Researcher: The target is a TNase-like domain-containing protein: MWKCTTISHRLGSLGIALAFVGAWANSLSAQTITDGDTIKQGGVTYRLWGIDAPELAQTCPDGWPAGRTAATRLQALTAGRSIVCQEKDRDRYGRTVAICRASGEDLGAILVREGMAWAFTRFSVDYVDQQEEARIANRGVHEHDCQPAWEWRVQQRAKSGQ

The starting minibinder is: MSKDEVKRIYDRIIERIEKYRKNPGFNSDYDDDDDEDQPALSKLLKNPEDYRYFYELIREYKRRRRRQ

Predicted structure:
Amino acid sequence: MWKCTTISHRLGSLGIALAFVGAWANSLSAQTITDGDTIKQGGVTYRLWGIDAPELAQTCPDGWPAGRTAATRLQALTAGRSIVCQEKDRDRYGRTVAICRASGEDLGAILVREGMAWAFTRFSVDYVDQQEEARIANRGVHEHDCQPAWEWRVQQRAKSGQ
Amino acid sequence: MSKDEVKRIYDRIIERIEKYRKNPGFNSDYDDDDDEDQPALSKLLKNPEDYRYFYELIREYKRRRRRQ
Repeated sequence: MWKCTTISHRLGSLGIALAFVGAWANSLSAQTITDGDTIKQGGVTYRLWGIDAPELAQTCPDGWPAGRTAATRLQALTAGRSIVCQEKDRDRYGRTVAICRASGEDLGAILVREGMAWAFTRFSVDYVDQQEEARIANRGVHEHDCQPAWEWRVQQRAKSGQ
Repeated sequence: MSKDEVKRIYDRIIERIEKYRKNPGFNSDYDDDDDEDQPALSKLLKNPEDYRYFYELIREYKRRRRRQ
């Protein structure tokens, strides 16, 4: 659902040049957050390197909405900020697997440190220190005893094959 | 659990990462289609000493990688 409507396209008989100037300033950073580890920006889909966030529909045993919480947090971390990504790999779907930084801050590190995602040790140990920090502090997915996203995905596929 | 058991968990993780590093590519499955069983660390490591030793091994690996 659109939450930021461009200033009305209706002709507000005033010729709202200022709105159009504002629009150009923001077009460089338009991004869409679909889940806790994916950013779409500038026609490129970035999959955050070395982390695995809960799937959007994923909830934890106590009902905590892990996927929506992680997605909301990533949206908050990126809103109104310059996002710069450094490619690490390309996956088979054409996504760019990248370390992305918002105003210089590593988004993957933040998410794992806050318990909004797991360190994805299948591919990297880059964020295991942040994961241990989150585990010790009992944050997010650790507090709610959430199933890791990769295990949850396998379980969901098994259910859908019924 | 023994240090040897923790080391075996560490070894499997590093082996997988090094295999990926040598043949990136490709066909990475950053995707959730992988059927491979990969338990969470919390199911593999049981107590604080196990975590401490595991992270000590990980930090040593990271130091070695930086020198390459």

Modeller: All structures and binding effects discussed here are computed, not measured.

Researcher: What does I13L+Y61R do to the binder?

Modeller: It is predicted to destabilize the complex. In helix 1, L13 settles against target T121, but in helix 3, R61 only grazes target V125, where tyrosine packed. Binder K62 loses its packing there too. Uncovering this hydrophobic spot may be the cost, though the substitutions are not separated.

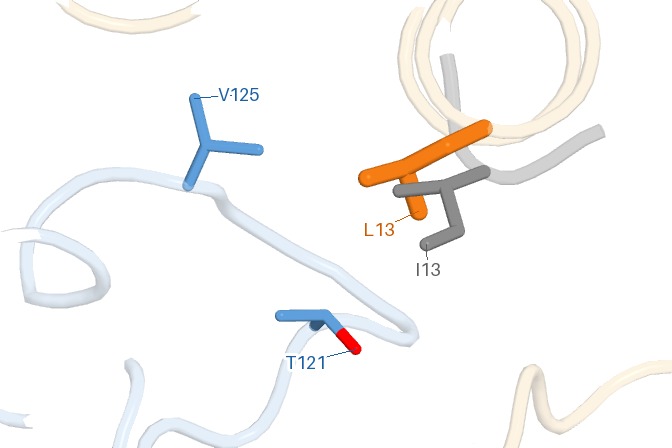
Close-up of I13L by target T121 and V125, with the old side chain gray, the new one orange and target residues blue. In every panel, a dashed line is a polar contact in that particular model; some don't hold up in repeat predictions, and the text doesn't count them.

Researcher: And I58V, in helix 3?

Modeller: That is predicted to be neutral, so the parent stays. Valine is a carbon shorter but still reaches target V125 and V128.

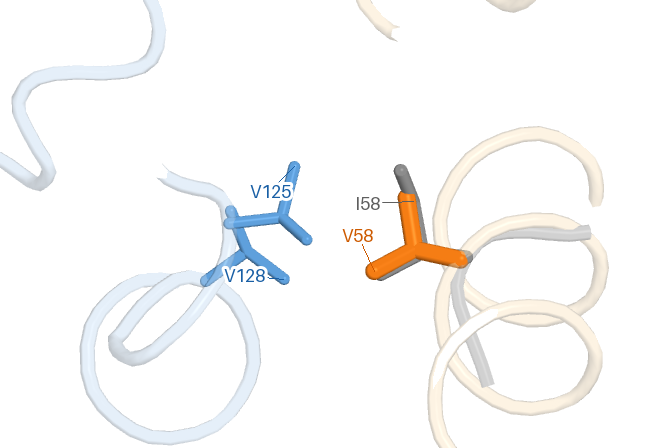
I58V with target V125 and V128.

Researcher: How about I17L+F26P+K62L?

Modeller: This mutant is expected to reduce affinity. L17 keeps target F123 and S124 and adds V125, while loop residue P26 hardly meets the target. Leucine at 62 gives up lysine's packing, its hydrogen bond to the backbone of target D126 and its salt bridge with D129. Any of the three substitutions could be responsible.

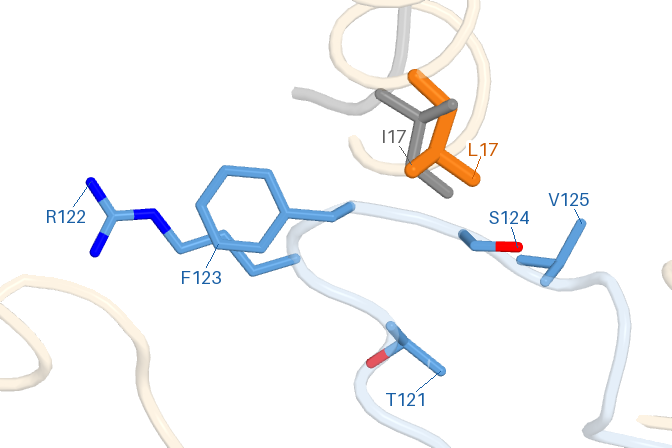
I17L beside target residues T121 to V125.

Researcher: What about D29N, in the loop after helix 1?

Modeller: It is predicted to be beneficial and becomes the parent. Aspartate brushed target R122 and F123, and asparagine brushes D89 and F123. Binder D32 gains a salt bridge with target R95. Removing a charge may let this acidic loop settle differently, but such faint contacts at 29 explain little.

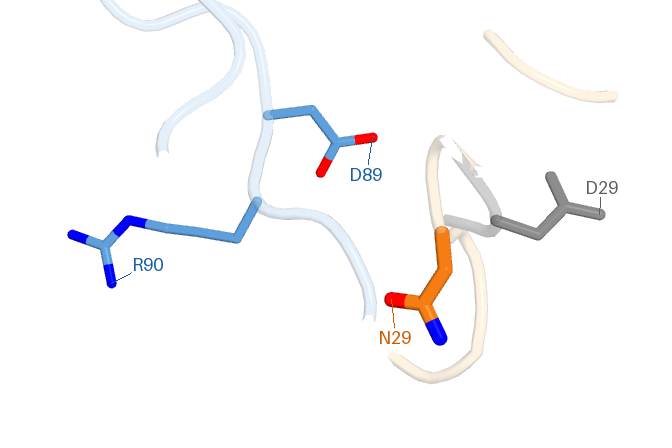
D29N near target D89 and R90, with the old binder laid onto the new pose.

Researcher: What happens with D33S+L45M?

Modeller: The pair is predicted to stabilize the complex greatly, and both are carried forward. Loop position 33 trades a hydrogen bond to target Y93 and a salt bridge with R153 for a backbone hydrogen bond to R122. In helix 2, L45 had no steady contact, whereas M45 lies against target W150, as binder Q38 and L41 now do. Covering that large aromatic surface is a plausible gain, although neither substitution is isolated.

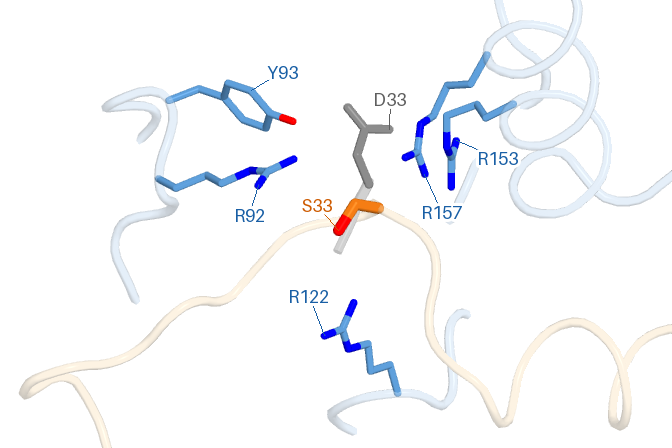
D33S with target R92, Y93, R122, R153 and R157.

Researcher: And D35A+K46R?

Modeller: Together they are predicted to be neutral, and neither is kept. The loop loses D35's salt bridge with target R122, while R46 in helix 2 forms one with target E151, which lysine scarcely reached. The two effects may cancel, or both may be small.

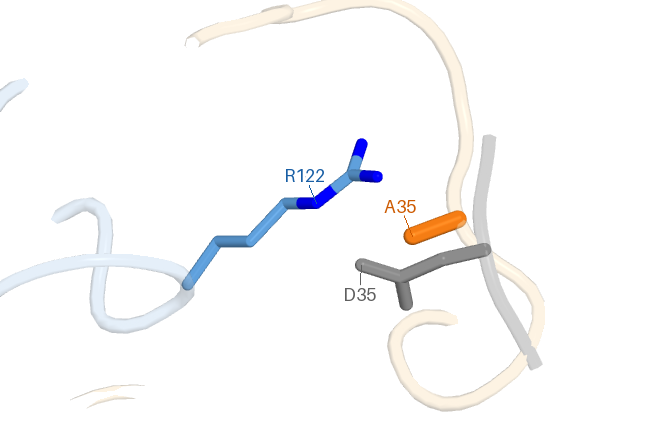
D35A beside target R122.

Researcher: What if K46R comes as S28K+K46R?

Modeller: That is expected to enhance affinity, giving a new parent. R46 again pairs with target E151. Like serine before it, K28 only skims the target near R90, but the loop rearranges: binder Y30 gains target R92 and R122, and binder D31 pairs with R157, while other contacts lapse. K28 may act indirectly, or R46 may pay off when D35 is retained.

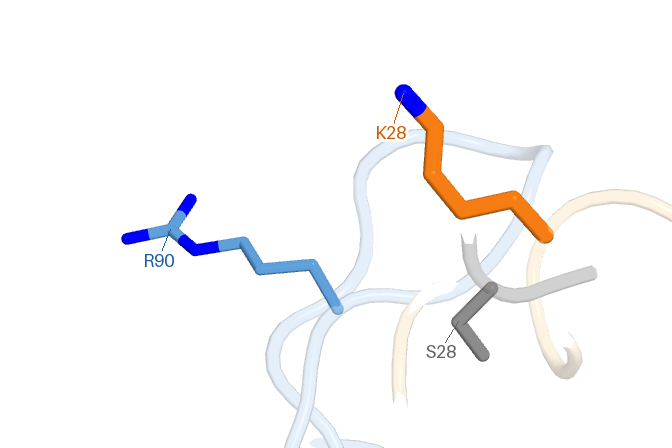
S28K near target R90, with the old binder laid onto the new pose.

Researcher: How does N27V+Y30P+S42A fare?

Modeller: It is predicted to be deleterious. Y30 lay against target F120, R122 and F123, and proline keeps only F120. Binder D31 and D32 also lose salt bridges. V27 stays by target D89 and F123, and A42 in helix 2 exchanges a hydrogen bond to target W150 for contact with P148. Losing the aromatic ring and stiffening the loop is the likeliest cause, though unproven.

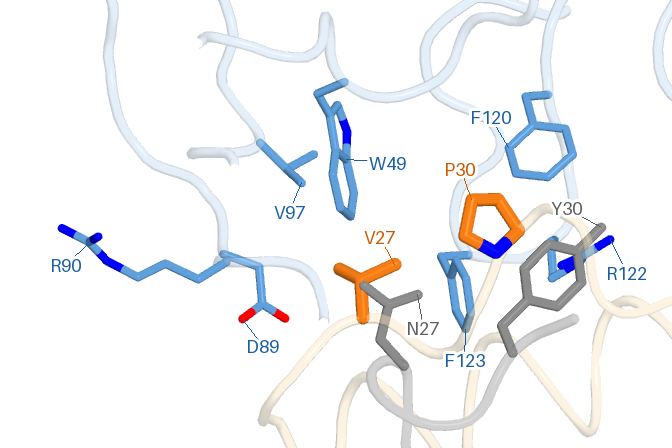
Y30P and N27V with target W49, D89, F120, R122 and F123, the old binder laid onto the new pose.

Researcher: And S33A+Q38M+S42A?

Modeller: These are predicted to stabilize the complex, and all three join the parent. A33 drops serine's hydrogen bond to target R157 and rests on W150. In helix 2, M38 loses glutamine's hydrogen bond to target T121 but keeps F120 and W150 and adds R122. A42 again sits against target P148 and E151. The shared gain suggests that this aromatic and proline surface prefers nonpolar partners.

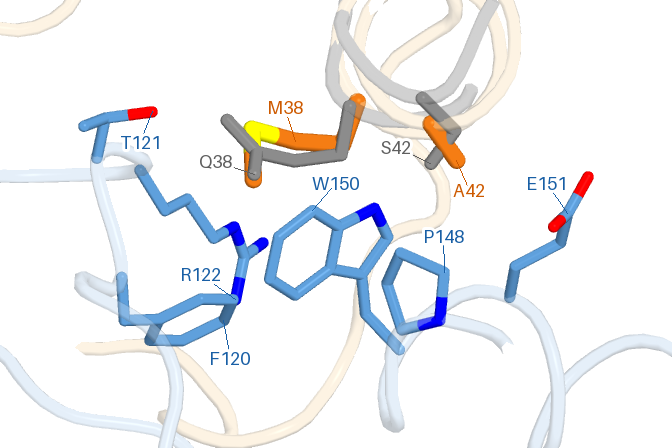
Q38M and S42A with target F120, T121, R122, P148, W150 and E151.

Researcher: What does K62I do?

Modeller: No real change in affinity is expected, so K62 stays. Isoleucine keeps the contact with target V125 and loses the salt bridge with D129, which therefore seems dispensable in this parent.

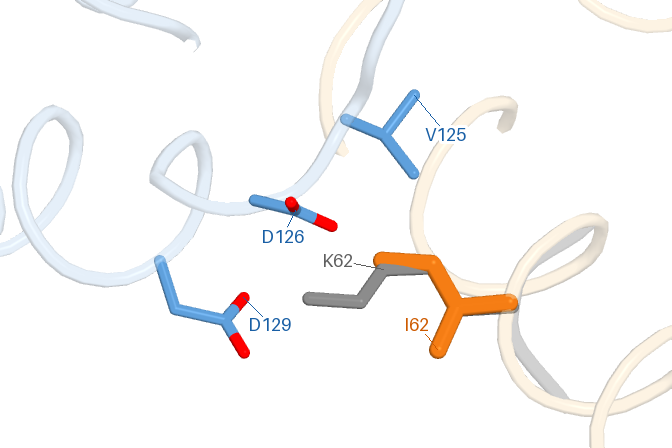
K62I with target V125, D126 and D129.

Researcher: And P39L, in helix 2?

Modeller: It is predicted to be neutral and is not retained. Proline had no lasting contact, while leucine reaches target E151 and V154. The contacts do not show why this extra packing brings no gain.

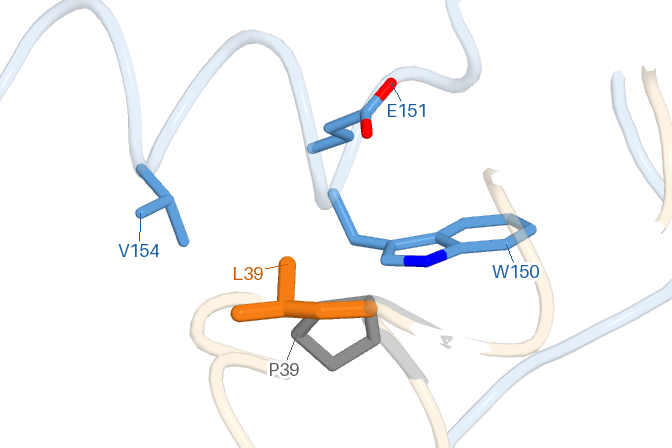
P39L with target W150, E151 and V154.

Researcher: What about K62R?

Modeller: The complex is predicted to be about as stable as with the parent, which stands. Arginine does what lysine did, lying against target V125 and pairing its charge with D129.

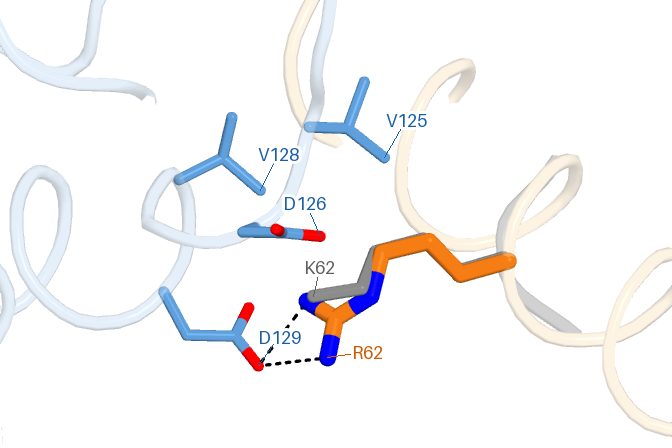
K62R with target V125, D126, V128 and D129.

Researcher: How about I17V+R21N+N27I?

Modeller: Affinity is expected to hold level, and none is kept. V17 preserves isoleucine's contacts with target F123 and S124, and position 21 in helix 1 has no steady contact either way. I27 adds packing against target D89, D91 and F123, perhaps an indifferent match because the aspartates favor polar company.

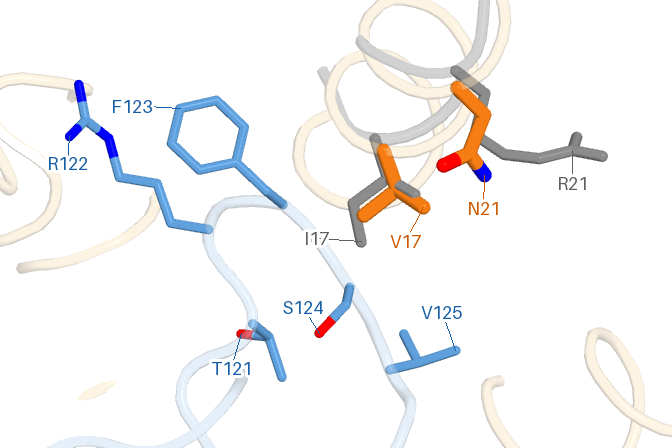
I17V and R21N with target residues T121 to V125.

Researcher: And R46Y+I58V?

Modeller: This pair is predicted to be neutral, leaving the parent in place. V58 again holds target V125 and V128. Y46 gives up the salt bridge with target E151 and only grazes Q147 and P148, so that bridge does not appear essential here.

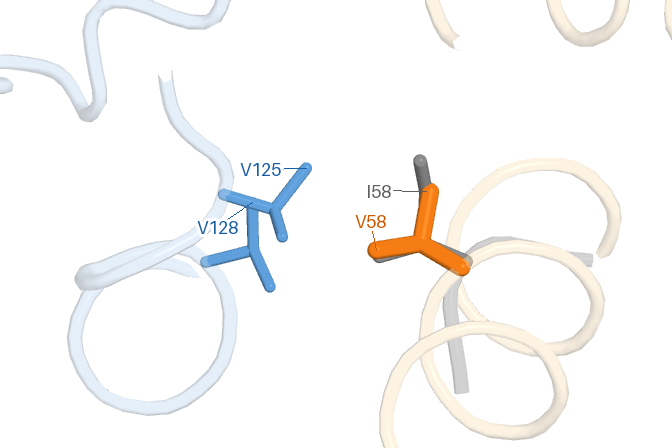
I58V beside target V125 and V128.

Researcher: What comes of I13A+I17L?

Modeller: The mutant is predicted to be deleterious and is dropped. A13 loses a faint touch on target T121, and L17 still meets F123 and S124, but binder R16 slips off F123. Both mutants containing I17L fare worse, so helix 1 may prefer a β-branched residue there. Shrinking I13 could also loosen the binder's own packing.

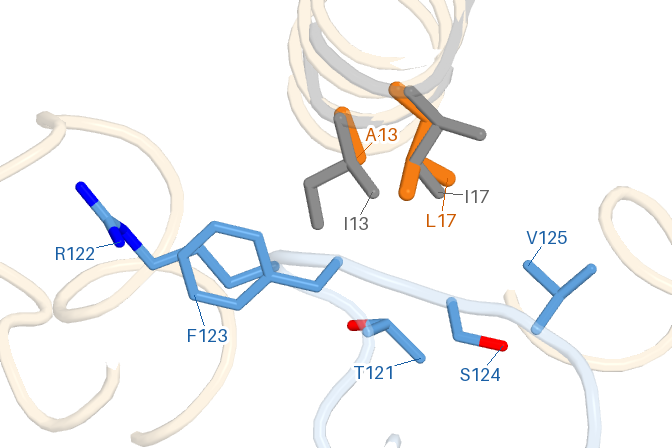
I17L and I13A with target residues T121 to V125.

Researcher: And Y20H+D35S+M45E?

Modeller: This is predicted to destabilize the complex severely, so the parent remains. In helix 1, H20 keeps target W49 and D89 and gains a hydrogen bond to the K88 backbone, but loses F123. S35 turns the salt bridge with target R122 into a hydrogen bond. E45 abandons target P148 and W150, where a charge is a poor replacement for methionine. Lost hydrophobic packing probably dominates, though the shares are unknown.

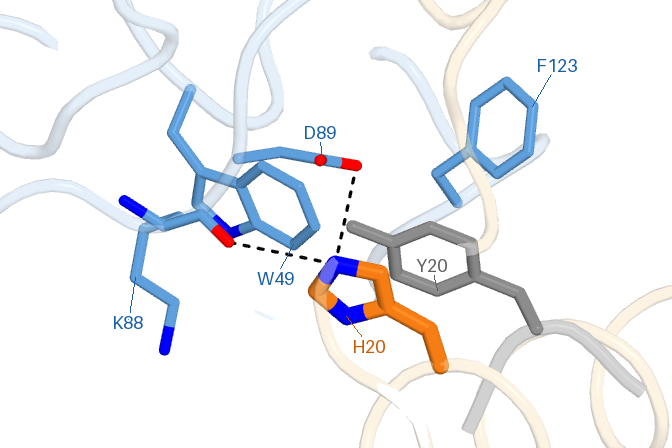
Y20H with target W49, K88, D89 and F123.

Researcher: What does N27V do alone?

Modeller: It is predicted to be neutral and is not kept. Valine reaches target F123, where asparagine had no steady contact in this parent. That tolerance, together with the presence of S42A in an improved mutant, points to Y30P as the main problem in N27V+Y30P+S42A.

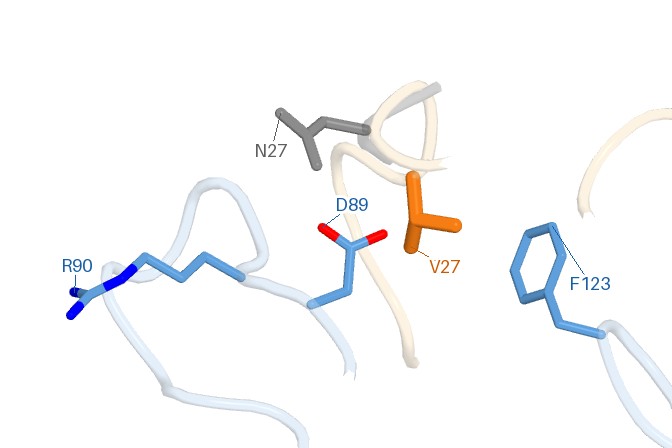
N27V with target D89, R90 and F123.

Researcher: Which design is best overall?

Modeller: It is the current parent, which differs from the start by S28K+D29N+D33A+Q38M+S42A+L45M+K46R. It is predicted to bind far better, with a confidently modelled interface.

Its sequence is: MSKDEVKRIYDRIIERIEKYRKNPGFNKNYDDADDEDMPALAKLMRNPEDYRYFYELIREYKRRRRRQ

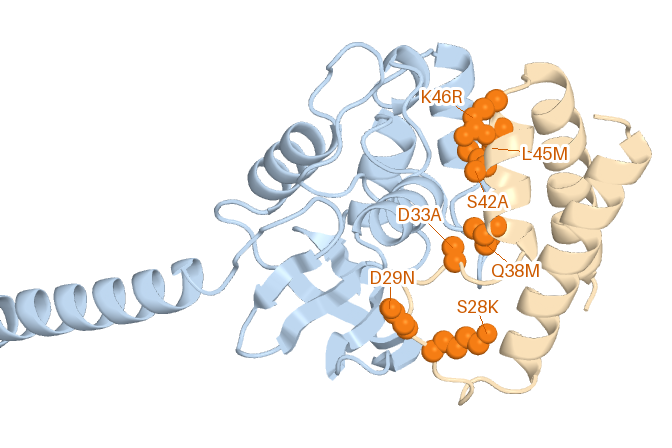
The whole final complex, with the target pale blue, the binder pale orange and side chains that differ from the start as orange spheres.

Researcher: So what does this target want from a binder?

Modeller: The predictions favor nonpolar cover over three areas. Around target W150 and P148, that means methionine at binder 38 and 45, leucine at 41 and alanine at 33 and 42. Around target W49, F120 and F123, it means tyrosine at binder 20 and 30, with isoleucine or valine at 17. Along target V125 and V128, it means binder Y55, Y61 and isoleucine or valine at 58.

Binder D31, D34 and D35 complement target R47, R95 and R122, yet the loop fares better in mutants without the aspartates at 29 and 33. The salt bridges from binder 46 and 62 look optional, and extra hydrophobic contact at 27 or 39 brings no predicted gain. The predictions argue against proline at 30, a charge at 45 or 61, histidine at 20 and leucine at 17, although each appears only alongside other substitutions.